# Substitutions in a nanobody directed at a DUF3168 protein

A helical tyrosine, flanked in the binding site by a loop with two consecutive prolines, marks the surface studied here. The target is a DUF3168 domain-containing protein from Planctomycetota, possibly a single domain of it. All structures are computed, and changes in binding reflect how a structure prediction model rates each interface, not measurements.

Target: MLRLEHALYTRWSEDATLVGLIPPQNVWTGCQTPPRLPGACLRCLAEERAWLTAKPEWADRIHIQVTLWSESFDHLRKSLDAVRRVYHGASLDLGDGGRVVRVTYRRMTIEDQEHNVWRGTVEFDALALRPVVTT

Starting nanobody: QVQLQESGGGLVQAGGSLRLSCAASGRIFGIRWVGWFRQAPGKEREFVAAIKWSGSSTNYADSVKGRFTISRDNAKNTVYLQMNSLKPEDTAVYYCAALVLLPSGRPFLYWGQGTQVTVSS

Predicted structure:
Amino acid sequence: MLRLEHALYTRWSEDATLVGLIPPQNVWTGCQTPPRLPGACLRCLAEERAWLTAKPEWADRIHIQVTLWSESFDHLRKSLDAVRRVYHGASLDLGDGGRVVRVTYRRMTIEDQEHNVWRGTVEFDALALRPVVTT
Amino acid sequence: QVQLQESGGGLVQAGGSLRLSCAASGRIFGIRWVGWFRQAPGKEREFVAAIKWSGSSTNYADSVKGRFTISRDNAKNTVYLQMNSLKPEDTAVYYCAALVLLPSGRPFLYWGQGTQVTVSS
């Protein structure tokens, strides 16, 4: 999960539109609430070993949550749409021989918070292929 | 650690053209991309265009596609924004921004000072 969160963070930083909405210094991995607004948290919530491929490689399903916080509803909506665009259909290198072959958008929610602060969440599934560890 | 020097702003008539320049200096080898953003009075800062430091790809906001062109001169470490067919709606302060990978591997966004572009009707 840690390598996938770093790969997601790297992909965020490479999209200038998304960076313009929420700069990388306001994006954290593994948080529930960012310490600054507008801000975002990138989290891998669950990992599930799905099957063994013929190569062989393990096929793993990983559940990803991206949570965004903003004081503007319009800014939040634009940011959620940009997050969906950046990650849906993405392929990612995990840097250790593993790779994500596809990130798939699943759902998006928006919640009112107090004092004109808005929270939005985008959820994805990632299909990762990882080498079988041998000696 | 990266300094960005913008130039080329000014007053121009609608339908005219301007070219903005953003010269990068300092720790430039960590730059991943350079882009332009703009902010009109009373509006949020918005993305305009970006180019990868390698020169491999460009990206544009829908509102400027076909009118603006971003390019890079490797020898001068300078990024240009050619703005053609300017409209009054393009009036804004234009900011150069660079995404840089720090030695720690963390990306960090640096901003220029901004340059005013005013398009009169």

Numbering runs sequentially along each chain, not by an antibody scheme. Each mutant is built on and compared with the template, the best design so far.

## 1. p.Leu99Ile

Binder Leu99, in CDR3, packs against target Ser13. Isoleucine is predicted to be beneficial and enters the template. It contacts target Val19 and Pro24 instead, plausibly better partners for a hydrocarbon side chain. Binder Glu44 also gains a salt bridge to target Lys78.

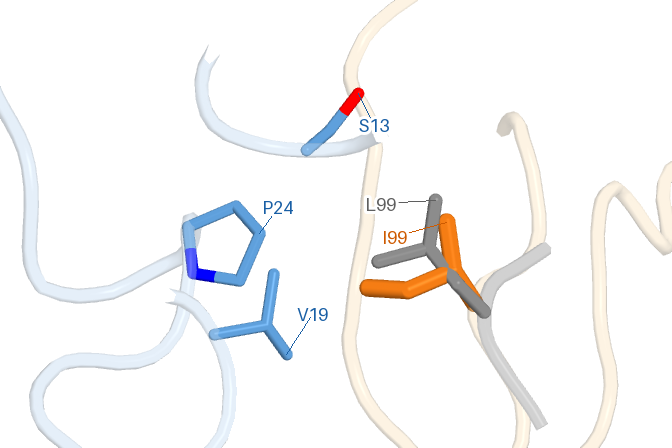
p.Leu99Ile with target Ser13, Val19 and Pro24, showing the old side chain in gray, the new in orange and the target in blue. These views use one predicted model apiece and draw its polar contacts as dashes; the discussion ignores those that don't recur across predictions.

## 2. p.Pro107Asp

In CDR3, Pro107 rests on target Tyr9, Ser13 and Pro24. The mutant is expected to be a stronger binder and becomes the template. Aspartate keeps these contacts and hydrogen-bonds to Ser13, while its backbone bonds to Tyr9, probably through the amide hydrogen that proline lacks. Binder Arg106 trades target Tyr9 for Trp28.

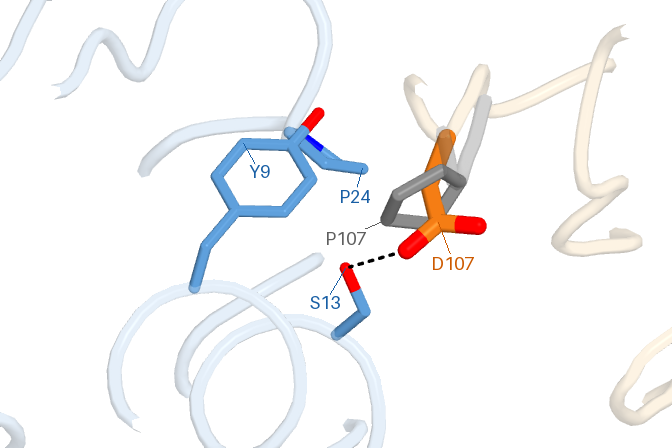
p.Pro107Asp with target Tyr9, Ser13 and Pro24.

## 3. p.Ser54Arg

Ser54 of CDR2 has no consistent target contact. Arginine is predicted to be neutral, and the template stands. The longer side chain finds no partner either.

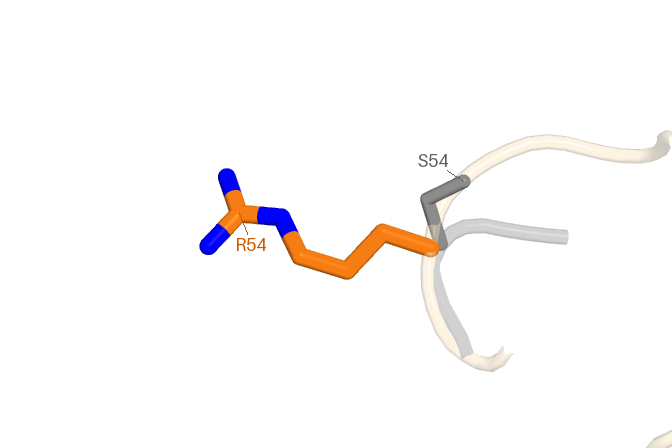
p.Ser54Arg, with no target residue near enough to draw.

## 4. p.Ser56Asp, p.Ile99Val and p.Asp107Phe

Binder Ser56 (CDR2) makes no stable contact, Ile99 touches target Val19 and Pro24, and Asp107 engages Tyr9, Ser13 and Pro24. The combination is predicted to be beneficial, and all three substitutions are carried forward.

Asp56 remains unengaged, and Val99 keeps only Val19. Phe107 gives up the Ser13 hydrogen bond but adds packing on target Thr10 and a backbone-to-backbone bond with Gln25. Binder Arg106 again bonds to Tyr9. The ring's broader coverage may help, although no substitution can be credited alone.

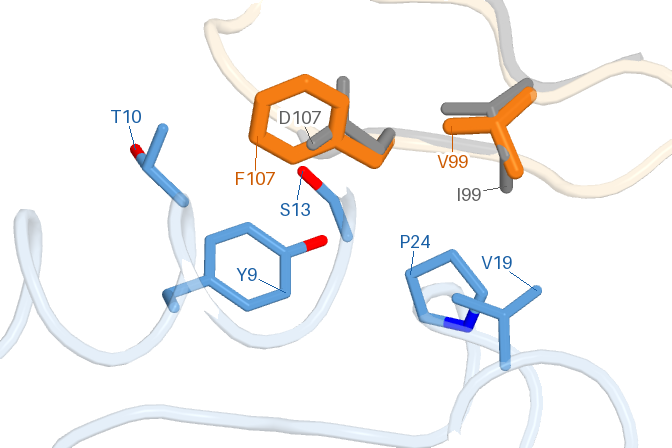
p.Asp107Phe and p.Ile99Val with target Tyr9, Thr10, Ser13, Val19 and Pro24.

## 5. p.Leu109Met

Leu109 of CDR3 packs on target Val19 and Pro23, and its backbone bonds to Gln25. A weaker binder is expected with methionine, so leucine stays. Met109 retains these contacts and adds Pro24, but binder Val99 loses Val19. The flexible, unbranched chain may disturb the shared packing.

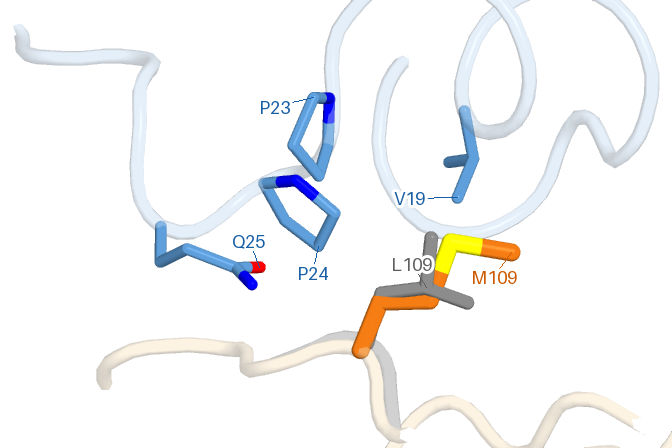
p.Leu109Met with target Val19, Pro23, Pro24 and Gln25.

## 6. p.Arg106Ser, p.Phe108Met and p.Leu109Pro

In CDR3, Arg106 hydrogen-bonds to target Tyr9 and the backbone of Pro24, Gln25 and Val27, and lies against Trp28. Binder Phe108 touches Gln25, and Leu109 meets Val19, Pro23 and Gln25. The set is predicted to be strongly deleterious and is dropped. No reliable complex emerges. Serine cannot span arginine's partners and proline cannot donate a backbone hydrogen bond; either could contribute.

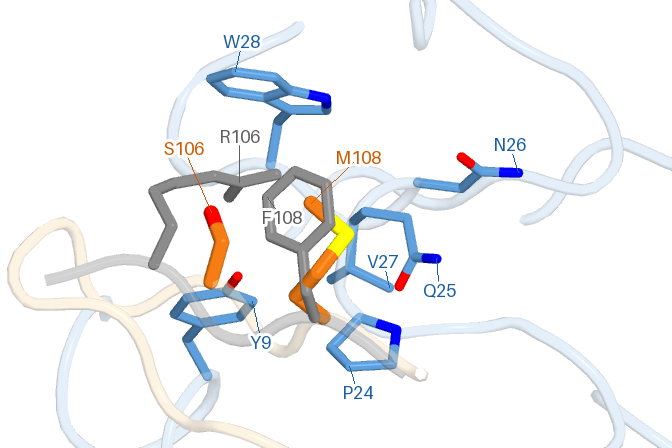
p.Arg106Ser and p.Phe108Met, superposed on the template's pose, near target Tyr9 and Pro24 through Trp28.

## 7. p.Leu109Asp

Aspartate replaces the leucine covering target Val19 and Pro23. This mutant is expected to be a much weaker binder and is not kept. Asp109 adds hydrogen bonds to Gln25 but abandons Val19, while binder Arg106 loses Trp28 and Phe107 loses its backbone bond to Gln25. New polar contacts apparently cannot offset placing a charge on a nonpolar patch.

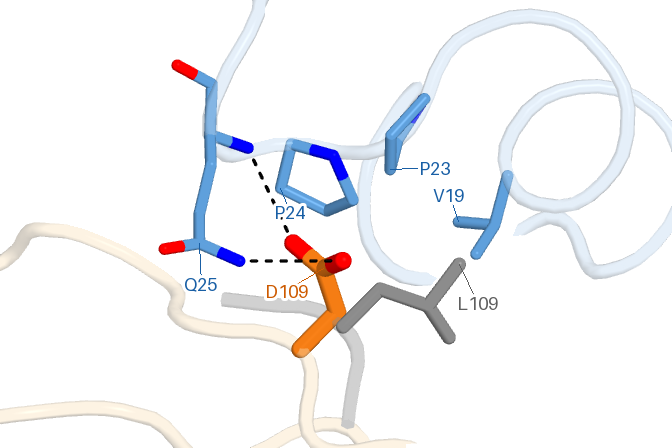
p.Leu109Asp with target Val19, Pro23, Pro24 and Gln25.

## 8. p.Phe108Tyr

Binder Phe108 leans on target Gln25. The prediction for tyrosine is neutral, leaving the template unchanged. The ring packs as before, and its hydroxyl gains no bond to the target.

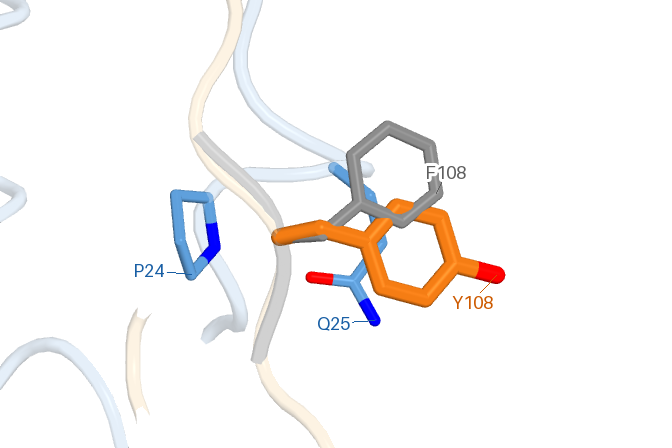
p.Phe108Tyr with target Pro24 and Gln25.

## 9. p.Arg106Asn, p.Phe107Arg and p.Leu109Asn

Binder Arg106 and Phe107 both link target Tyr9 to the proline loop, and Leu109 covers Val19 and Pro23. A strongly deleterious effect is predicted, and the mutant is discarded. Its placement on the target is uncertain. Shortening the arginine while making two nonpolar residues polar probably removes too much, but their separate effects are unresolved.

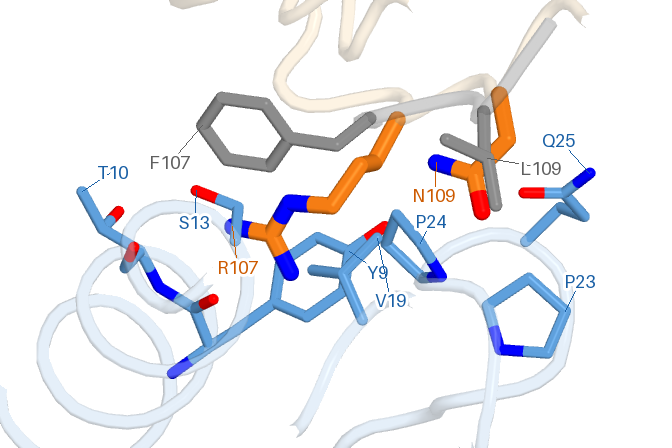
p.Phe107Arg and p.Leu109Asn, overlaid on the template's pose, near target Tyr9, Ser13, Val19 and Pro23 through Gln25.

## 10. p.Trp33Tyr, p.Ala50Arg and p.Arg106Lys

Trp33 of CDR1 bonds to the backbone of target Ser13 and packs on Ala16 and Val19. Ala50 of CDR2 grazes Ala16, and binder Arg106 holds Tyr9 and the loop. The expected result is a far weaker binder, so the template remains. The model finds no dependable binding mode. Lysine preserves charge but lacks arginine's flat, multiply bonding guanidinium group, though the other substitutions may matter as much.

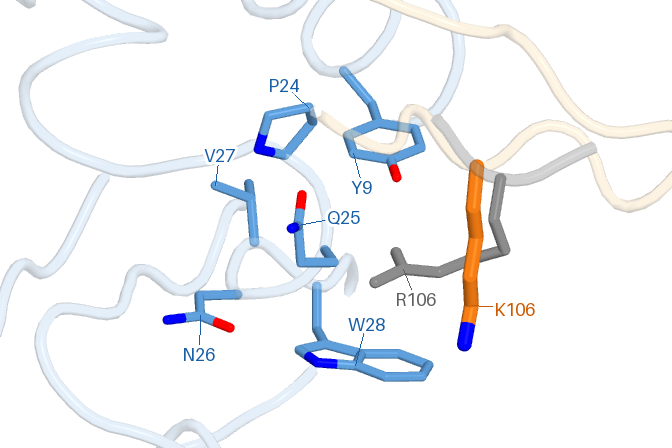
p.Arg106Lys, placed on the template's pose, near target Tyr9 and Pro24 through Trp28.

## 11. p.Phe107Tyr

Binder Phe107 lies across target Tyr9, Thr10, Ser13 and Pro24. Tyrosine is predicted to be neutral and is not adopted. It preserves the packing and adds a hydrogen bond to Thr10, while binder Arg106 loses its bond to the Pro24 backbone. The two changes may cancel.

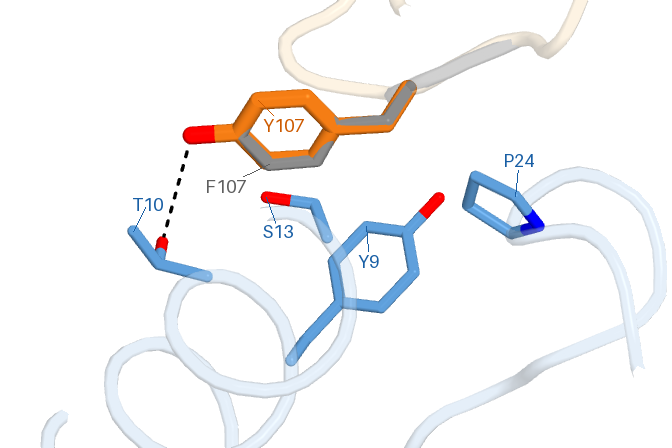
p.Phe107Tyr with target Tyr9, Thr10, Ser13 and Pro24.

## 12. p.Trp33Tyr, p.Ala50Val and p.Arg106His

Binder Trp33 contacts target Ser13, Ala16 and Val19, Ala50 brushes Ala16, and Arg106 bridges Tyr9 and the loop. Together the substitutions are predicted to be severely deleterious, and none is retained. No trustworthy arrangement results. As in mutant 10, tryptophan and arginine are replaced together, so either loss could be responsible.

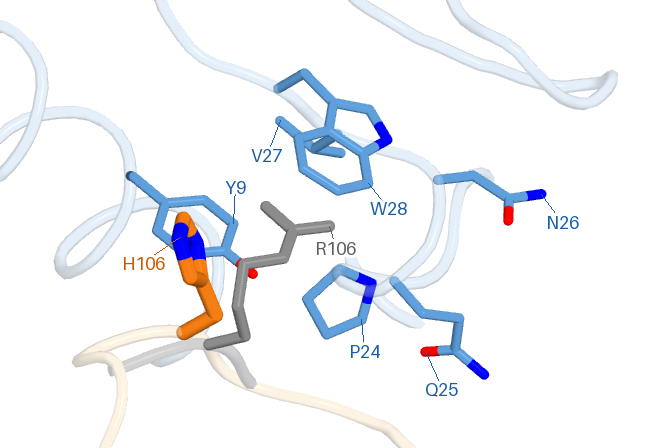
p.Arg106His, superposed on the template's pose, near target Tyr9 and Pro24 through Trp28.

## 13. p.Trp33His

Binder Trp33 combines a bond to the target Ser13 backbone with packing on Ala16 and Val19. With histidine, a weaker binder is expected, and tryptophan stays. The smaller ring keeps the bond but loses both packing contacts, suggesting that the indole's nonpolar surface matters.

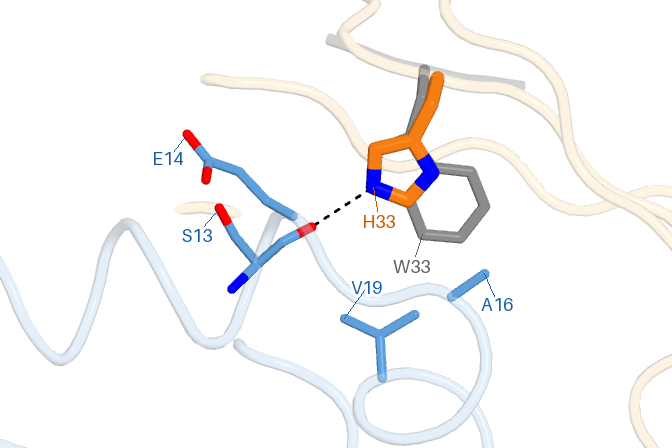
p.Trp33His with target Ser13, Glu14, Ala16 and Val19.

## 14. p.Ala50Leu

Binder Ala50 only skims target Ala16. Leucine has a neutral predicted effect and is not carried forward. Its contact is equally marginal, so this position seems peripheral.

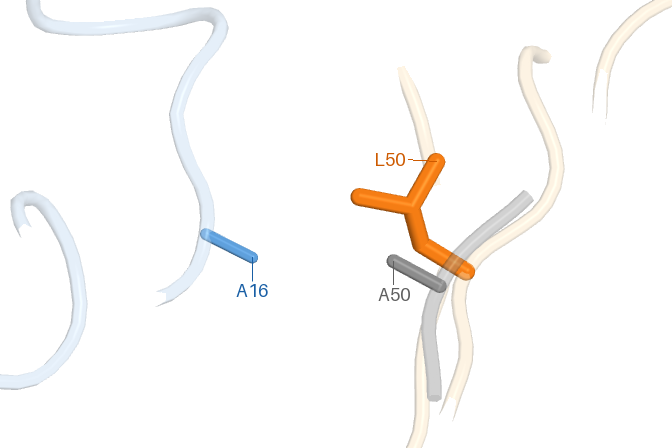
p.Ala50Leu with target Ala16.

## 15. p.Trp33Phe, p.Val99Thr and p.Leu109Val

All three original binder residues pack on target Val19; Trp33 also bonds to Ser13, and Leu109 touches Pro23. The mutant is expected to be a much weaker binder and is set aside.

Phe33 still packs but cannot make the Ser13 bond, Thr99 hardly reaches Val19, and Val109 keeps leucine's contacts and adds Pro24. The Glu44 salt bridge disappears, as do binder Arg106's contacts with target Gln25 and Trp28. Several losses probably accumulate.

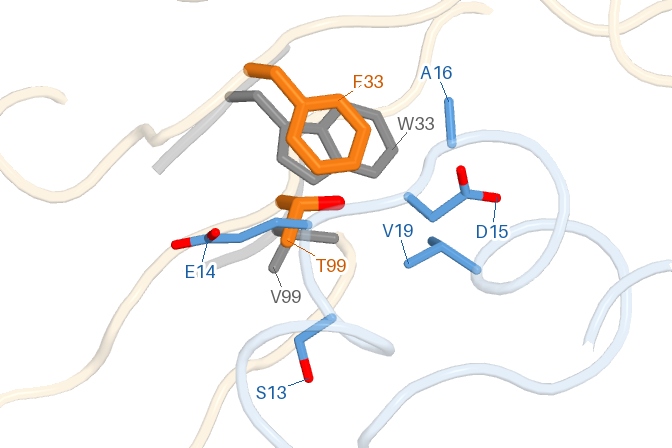
p.Trp33Phe and p.Val99Thr with target Ser13 through Ala16 and Val19.

## 16. p.Phe107Glu

Binder Phe107 covers target Tyr9, Thr10, Ser13 and Pro24. Glutamate is predicted to be deleterious, so phenylalanine remains. Glu107 keeps the backbone bonds and gains a bond to Ser13, but loses Thr10, while binder Arg106 loses its bonds to Tyr9 and Pro24. An acid, although favored over proline in mutant 2, appears to suit this surface less than a ring and may distract the adjacent arginine.

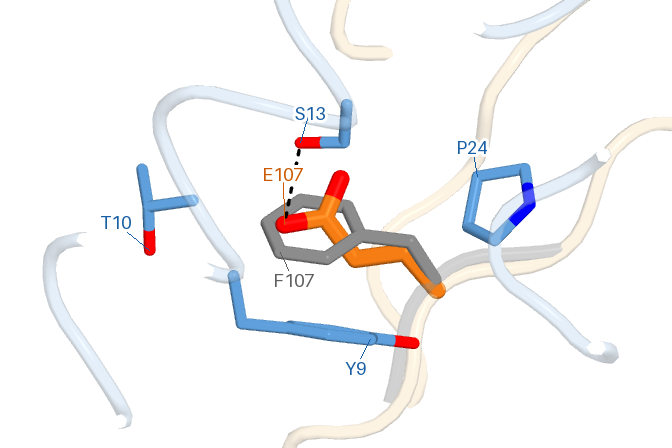
p.Phe107Glu with target Tyr9, Thr10, Ser13 and Pro24.

## Final design and target preferences

Mutant 4 is the best overall, differing from the start by p.Ser56Asp, p.Leu99Val and p.Pro107Phe. It is expected to be a much stronger binder than the starting nanobody, and its interface is modelled with confidence.

Final sequence: QVQLQESGGGLVQAGGSLRLSCAASGRIFGIRWVGWFRQAPGKEREFVAAIKWSGDSTNYADSVKGRFTISRDNAKNTVYLQMNSLKPEDTAVYYCAAVVLLPSGRFFLYWGQGTQVTVSS

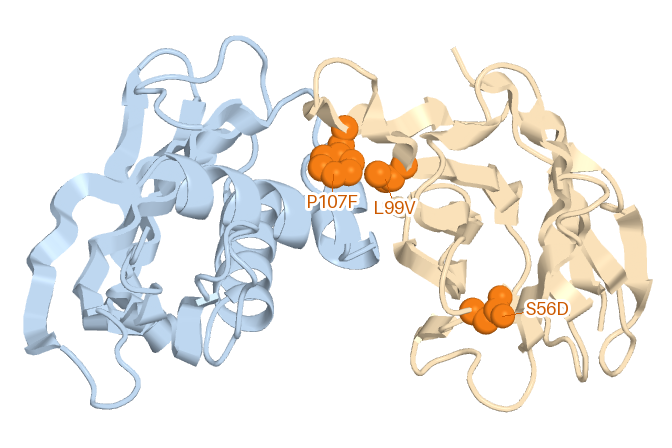
The final complex, with the target in pale blue, the binder in pale orange and side chains that differ from the start as orange spheres.

The predictions favor a CDR3 that grips both the target's Tyr9 helix and its proline loop. Binder position 107 prefers phenylalanine or tyrosine, with a backbone free to hydrogen-bond. Arg106 bonds to the loop backbone and appears worth keeping, although it is only ever replaced alongside other residues.

Around target Val19, the predictions favor nonpolar packing: leucine at binder position 109, valine or isoleucine at 99, and tryptophan at 33, which also bonds to Ser13. Framework Phe37, Phe47 and Glu44 contact target Gly20, Ala16 and Lys78, respectively, but are untested. Position 108 accepts phenylalanine or tyrosine, and the single substitutions at 50 and 54 make little difference.

The predictions argue against aspartate or methionine at 109, proline or glutamate at 107, and histidine at 33. Extra hydrogen bonds do not appear to repay lost nonpolar packing on this surface.